Engineer: The surface to cover is a largely hydrophobic patch of helix, strands and loops on a bacterial transcriptional repressor.

Target sequence: MHLGADELVETLRRAGLRATAARRAVCEVVATHHEEHLTPASIVAHLSGRVDQSTVYRTLEALEGAGVLVHTHLGHGPAVYHLTDEPVHQHLVCRRCGRTIEIGSPRLAELLAAITDQTGFVADPAHFALSGLCAGCAAADR

Starting minibinder: GLTVDEKIARLEALRRRFLGGLRREMAEYRRQHGPDAIDPELANLYAYSSGLFANVRRNLEAERQ

Predicted complex (target, then binder):
Amino acid sequence: MHLGADELVETLRRAGLRATAARRAVCEVVATHHEEHLTPASIVAHLSGRVDQSTVYRTLEALEGAGVLVHTHLGHGPAVYHLTDEPVHQHLVCRRCGRTIEIGSPRLAELLAAITDQTGFVADPAHFALSGLCAGCAAADR
Amino acid sequence: GLTVDEKIARLEALRRRFLGGLRREMAEYRRQHGPDAIDPELANLYAYSSGLFANVRRNLEAERQ
Repeated sequence: MHLGADELVETLRRAGLRATAARRAVCEVVATHHEEHLTPASIVAHLSGRVDQSTVYRTLEALEGAGVLVHTHLGHGPAVYHLTDEPVHQHLVCRRCGRTIEIGSPRLAELLAAITDQTGFVADPAHFALSGLCAGCAAADR
Repeated sequence: GLTVDEKIARLEALRRRFLGGLRREMAEYRRQHGPDAIDPELANLYAYSSGLFANVRRNLEAERQ
């Protein structure tokens, strides 16, 4: 089950923002196109320019601050936004070839929980888009 | 609560245990498939986890006065 537009608008209200027509329109795009790689630019495009880019950015920021969206950067590209009720994907970006590797191992979820348990540090997937070397590039460096 | 040094020590123990386990799995993979064999899923998990441990350590060290 996915968050609908009304639930996203209510999230904005709880965060202290007025539910303007422009903000509602952004929430509708997020709710109906959540399986796409949503960027501020793609949302502006879906709205045919009816909502300016700064309103789109601020609305996405508010939803992220409320915990219903997260973002990742795929390489040096724009932020890509996801609803938090989607499956969690971790990303390693190869700093040599730029390839993005998705890591969905249950062992990673267990590791994140263990780190919190041992240290109190809570890893936020939206803030852990890690840079490293993919297996192919690491093999080339041997 | 725990001091920053105690948190770092616990993190380091977890890192040694987790990455050590992965290295043993990678060694087993080589025994089964040849000395140059690489399981991409293990290699990627190792690389990501190493970076994660380094990142968490940096954040914990930033809490120190």

Analyst: The structures are modeled, so every binding effect is a prediction. Residues numbered 90 and above are the target's, the rest the binder's. The binder's first helix lays Leu11, Leu14 and Phe18 along the target helix bearing Leu111 and Ile115. Its second sets Leu52 against that helix and Tyr48 against the strands. This design is our reference until something beats it.

Engineer: I only have budget for improvements. Does Lys7Ser with Leu22Gln qualify?

Analyst: It doesn't; predicted binding drops. In the first helix, Lys7 rests on Thr119 and Leu22 grazes Arg107. The variant has no reliable pose, leaving the cause unclear.

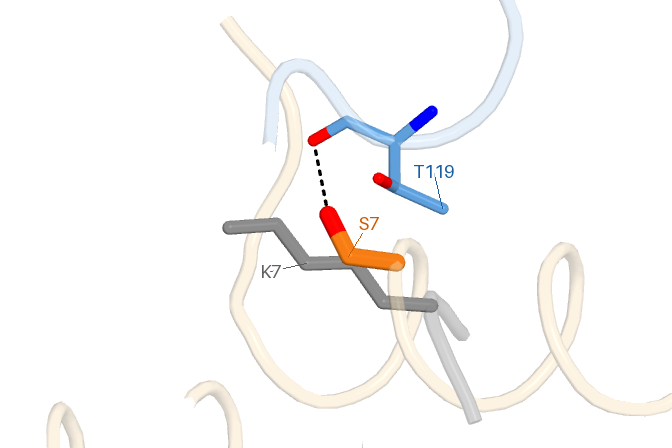
Lys7Ser near target Thr119, with the old side chain gray, the new orange and target residues blue. In every panel, a dashed line is a polar contact in that particular model; the description keeps to bonds found in a majority of the models.

Engineer: How would binding shift with Tyr48Leu and Phe53Asp?

Analyst: It would likely weaken sharply. Tyr48 hydrogen-bonds to Gln90, and Phe53 covers Leu111 and Ile115. No dependable pose emerges; a charge beside those hydrophobic residues is plausibly costly.

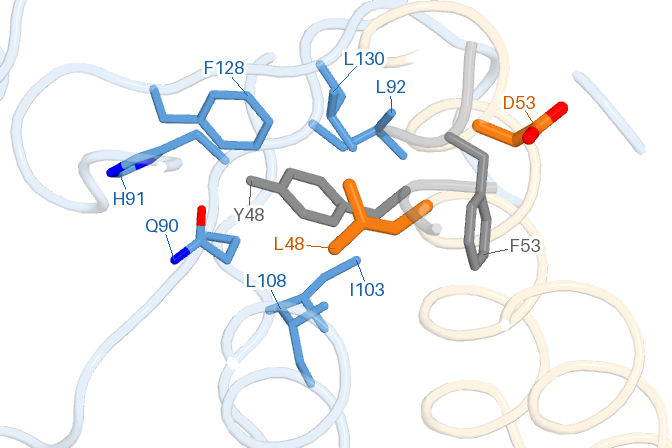
Tyr48Leu and Phe53Asp, with target Gln90, Leu108 and Phe128.

Engineer: Does Tyr48Phe with Ser49Asp gain or lose affinity?

Analyst: It likely loses affinity. Phenylalanine lacks the hydroxyl for bonding to Gln90, and aspartate brings charge where Ser49 brushes Leu111. Either could matter, and the new contacts are uncertain.

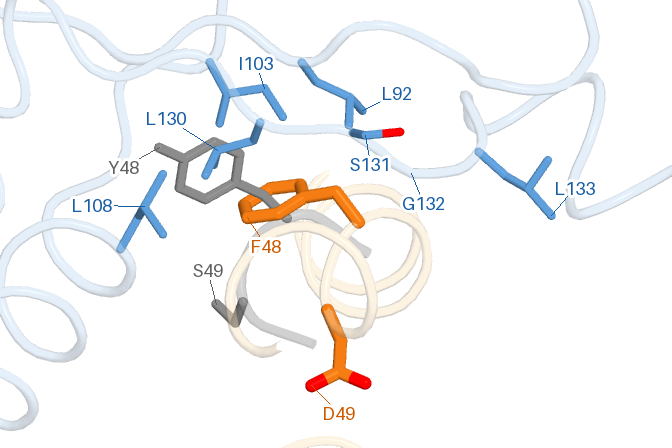
Tyr48Phe and Ser49Asp, with target Leu92, Ile103 and Leu130.

Engineer: Is Glu25Trp with Tyr48Val likely to hurt?

Analyst: Yes, it probably hurts. Tryptophan cannot keep Glu25's salt bridge to Arg107, and valine may be too short for Tyr48's site. The variant cannot be placed with confidence.

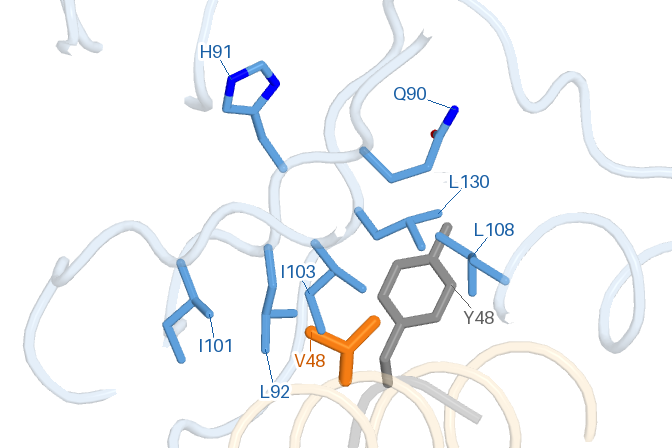
Tyr48Val, with target Gln90, Ile103 and Leu130.

Engineer: Does Ala43Gln with Tyr48Leu qualify as an improvement?

Analyst: It doesn't; predicted binding is about flat. Leu48 loses the hydrogen bond but nestles against Gln90, Leu92, Ile103 and Leu108. Gln43 meets Ala135 and Ala138, where alanine only skims Ala135. Either leucine suffices or glutamine compensates. The reference stays.

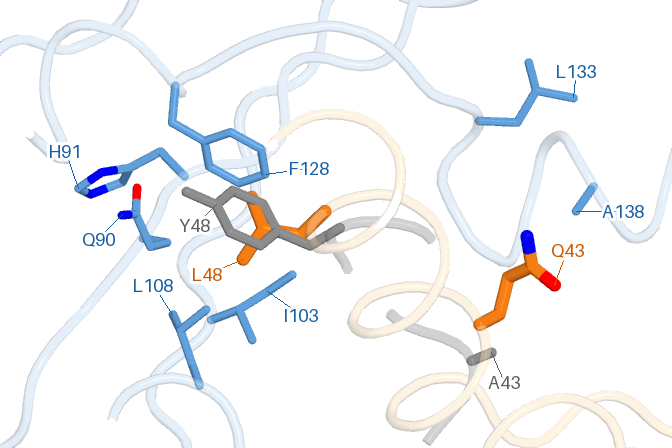
Tyr48Leu and Ala43Gln, with target Gln90, Ile103 and Ala138.

Engineer: What happens to binding with Lys7Thr and Leu52Trp?

Analyst: It likely weakens. Lys7 touches Thr119, while Leu52 sits among Leu111, Leu112, Ile115 and Phe128. Tryptophan may overfill that space, though there is no trustworthy pose to show it.

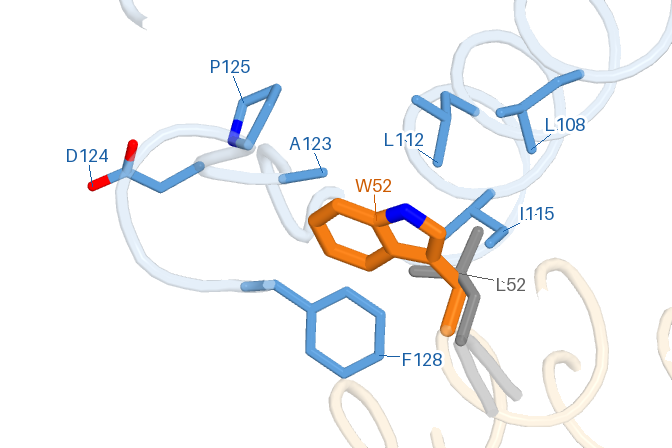
Leu52Trp, with target Leu112, Ile115 and Phe128.

Engineer: Assess the affinity of Leu11Gln with Asn44Met.

Analyst: A loss is likely. Leu11 lies on Ile115 and Thr119, and Asn44 on Ile101. The new arrangement is unresolved, but polar glutamine may suit Ile115 poorly.

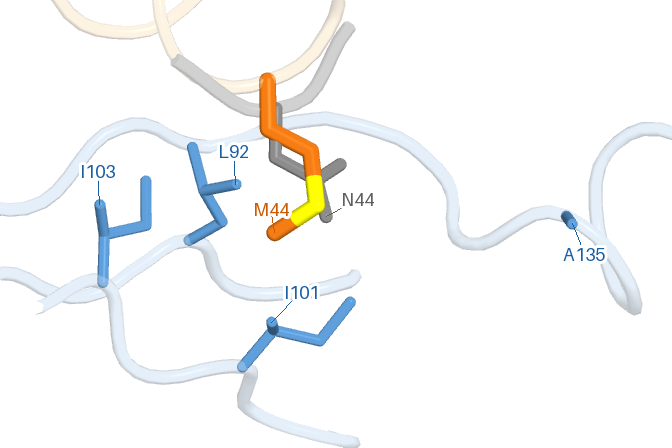
Asn44Met, with target Leu92, Ile101 and Ala135.

Engineer: Would Ile38Tyr with Asn55Tyr harm the interaction?

Analyst: No, it is predicted to help. In the binder's loop, Ile38 hardly reaches Ala139, whereas Tyr38 lies against Ala135 and Ala139. On the second helix, Tyr55 keeps asparagine's contact with Phe128 and adds Phe121, although Leu52 loses Phe128. Both rings plausibly cover more nonpolar surface, so neither gets sole credit. This variant becomes the reference.

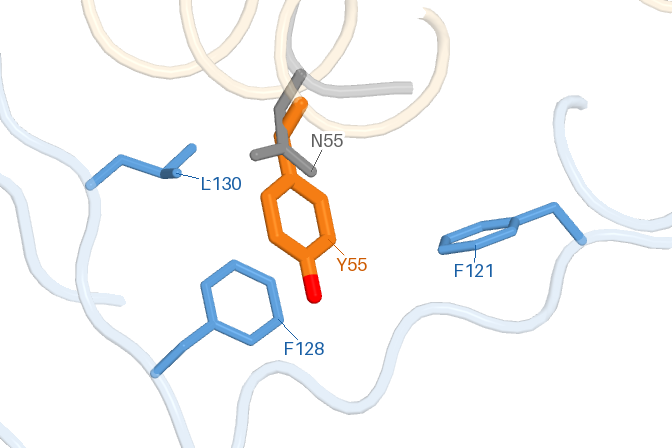
Asn55Tyr, with target Phe121, Phe128 and Leu130.

Engineer: Is Asp36Ser with Tyr48Glu worth the budget?

Analyst: No; predicted binding falls steeply. Asp36, in the loop, only grazes Arg142, but Tyr48 fits among Leu92, Ile103, Leu108 and Leu130. No clear pose results; burying a carboxylate there is the likelier problem.

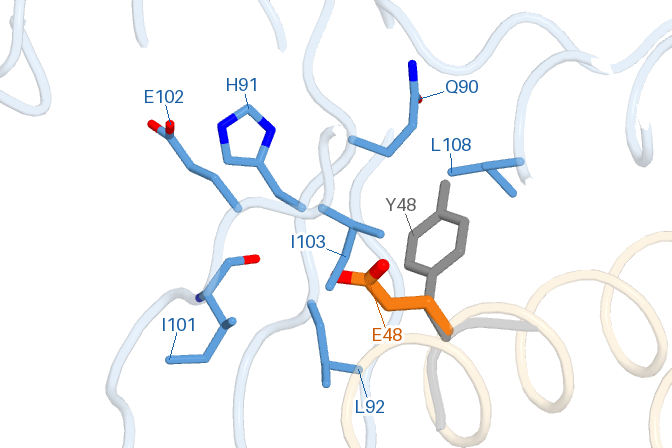
Tyr48Glu laid onto the reference's pose, with target Leu92, Ile103 and Leu108.

Engineer: How would binding respond to Lys7Thr and Ala47Phe?

Analyst: It would likely weaken. Thr7 keeps the Thr119 contact. Ala47 lightly touches Leu92 and Leu133, while Phe47 leans on Ala138, and both Tyr48 and Leu52 pick up Phe128. These contacts don't explain the decline.

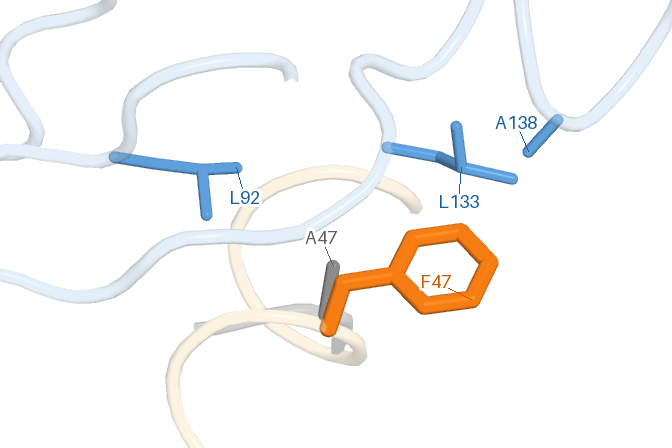
Ala47Phe, with target Leu92, Leu133 and Ala138.

Engineer: Should Arg10Trp with Ser49Ala gain or lose affinity?

Analyst: A large gain is predicted. Arg10 contacts only Gln118, whereas Trp10 spreads over Ala114, Ile115 and Gln118, plausibly shielding the target helix's nonpolar face. Ala49, like serine, just brushes Leu111, though alanine may steady the binder's helix. Leu52 regains Phe128, while Lys7 and Leu11 leave Thr119. Both replacements enter the reference.

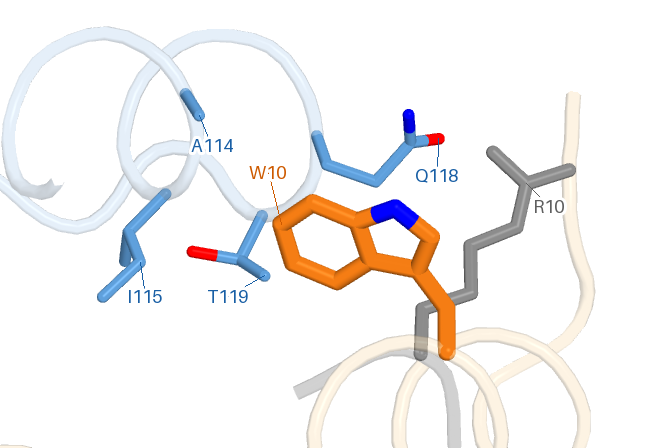
Arg10Trp, with target Ala114, Ile115 and Gln118.

Engineer: Does Leu11Phe with Ala47Tyr hurt?

Analyst: Yes, probably badly. Phe11 stays on Ile115 and Tyr47 reaches Ala138, but Leu52 loses Leu111 and Ile115, and Val56 loses Ile115. The added bulk may lever the second helix away.

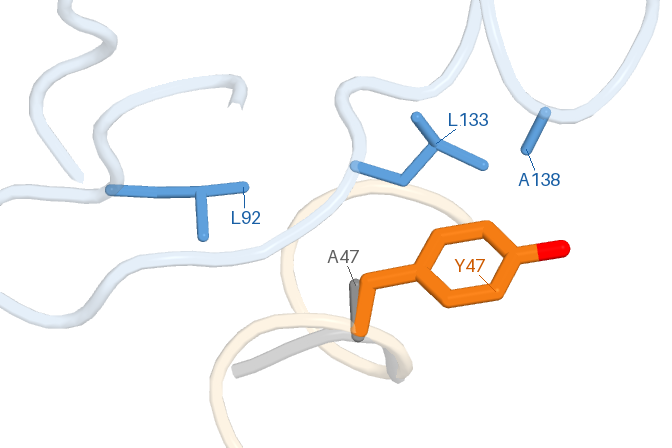
Ala47Tyr, with target Leu92, Leu133 and Ala138.

Engineer: Does Leu52Met with Val56Trp make the cut?

Analyst: It doesn't; modeled binding is far weaker. Leu52 occupies the hydrophobic center, with Val56 alongside on Ile115 and Phe121. Longer or bulkier side chains may crowd this area, but their placement is uncertain.

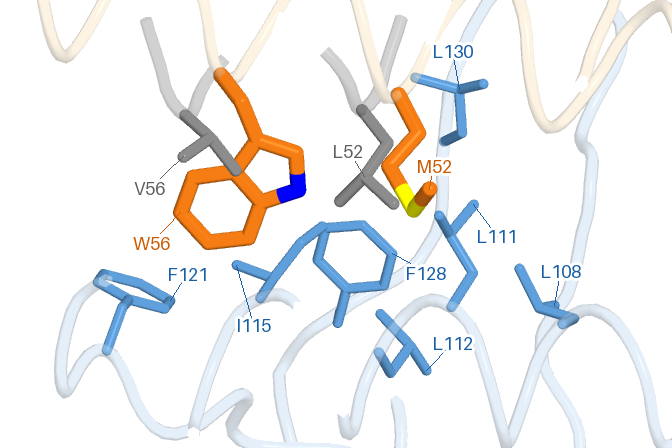
Leu52Met and Val56Trp, with target Ile115, Phe121 and Phe128.

Engineer: Which way would Trp10Val with Asp36Glu move binding?

Analyst: Likely far downward. Val10 retains Gln118 but gives up Ala114 and Ile115, though Leu14 now touches both. Glu36 loses aspartate's faint contact with Arg142. This supports a role for the broad tryptophan ring without isolating it.

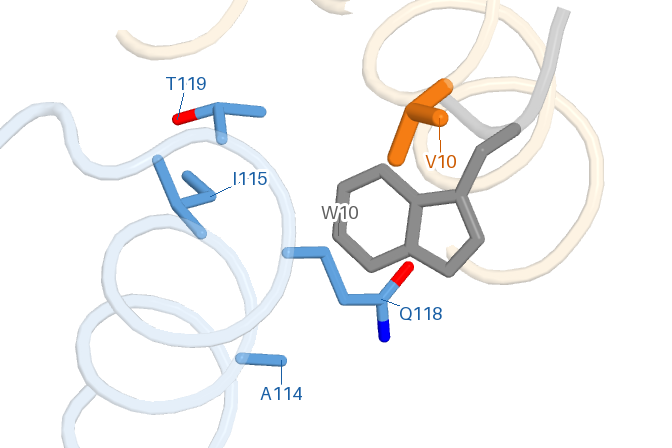
Trp10Val, with target Ala114, Ile115 and Gln118.

Engineer: Assess Leu14Lys with Leu45Gln.

Analyst: It likely loses much affinity. Lys14 remains on Leu111. Gln45 keeps leucine's contacts with Ser105 and Leu108 and adds hydrogen bonds to Ser105 and Arg107, while Tyr48 loses its bond to Gln90. The new bonds may not repay the cost of stripping water from polar groups.

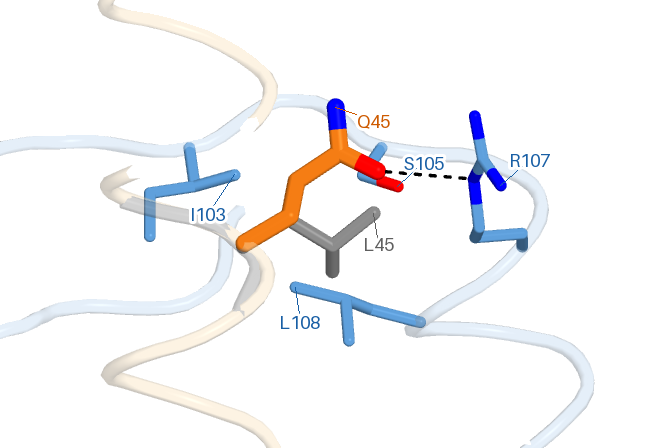
Leu45Gln, with target Ser105, Arg107 and Leu108.

Engineer: Is Leu14Arg with Phe18Leu likely to do damage?

Analyst: Yes, a large loss is expected. Arg14 takes leucine's place against Leu111. Phe18 covers Arg107 and Leu111, but Leu18 scarcely reaches the latter. Added charge and reduced coverage around Leu111 could both contribute.

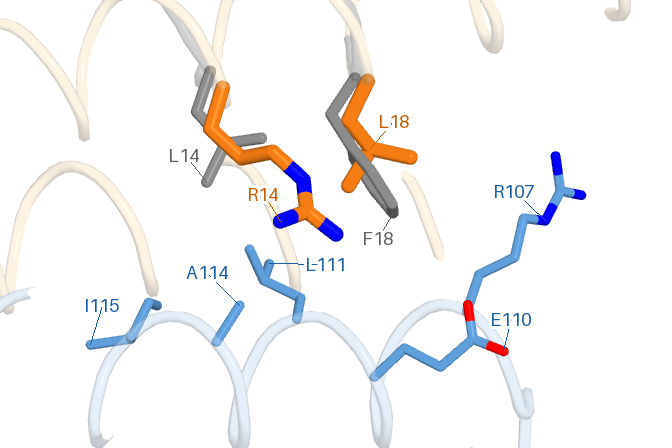
Leu14Arg and Phe18Leu, with target Arg107, Leu111 and Ala114.

Engineer: Which design comes out best?

Analyst: The one carrying Arg10Trp, Ile38Tyr, Ser49Ala and Asn55Tyr. It has a confidently modeled interface and is predicted to bind far better than the start.

Its sequence: GLTVDEKIAWLEALRRRFLGGLRREMAEYRRQHGPDAYDPELANLYAYASGLFAYVRRNLEAERQ

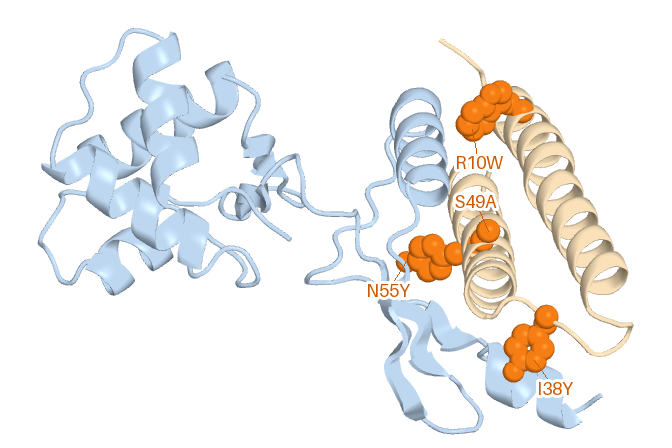
The final complex, with the target pale blue, the binder pale orange and the changed side chains as orange spheres.

Engineer: What does this target want from a binder?

Analyst: The predictions favor a snug hydrophobic center bordered by aromatic rings. Binder Leu11, Leu14, Phe18, Leu52, Phe53 and Val56 cover the area around target Leu111 and Ile115. Tyr48 fills the site by Gln90 and Ile103, where leucine is tolerated alongside Gln43, and Glu25 pairs with Arg107. At the edges, the favored combination puts Trp10 over Ala114 and Ile115, Tyr38 on Ala135 and Ala139, and Tyr55 against Phe121 and Phe128, with a small alanine at 49.

Because the replacements come in pairs, individual blame is an inference. Still, the predictions argue against charge at binder positions 14, 48, 49 and 53, polar side chains at 11 and 45, and large rings at 47, 52 and 56.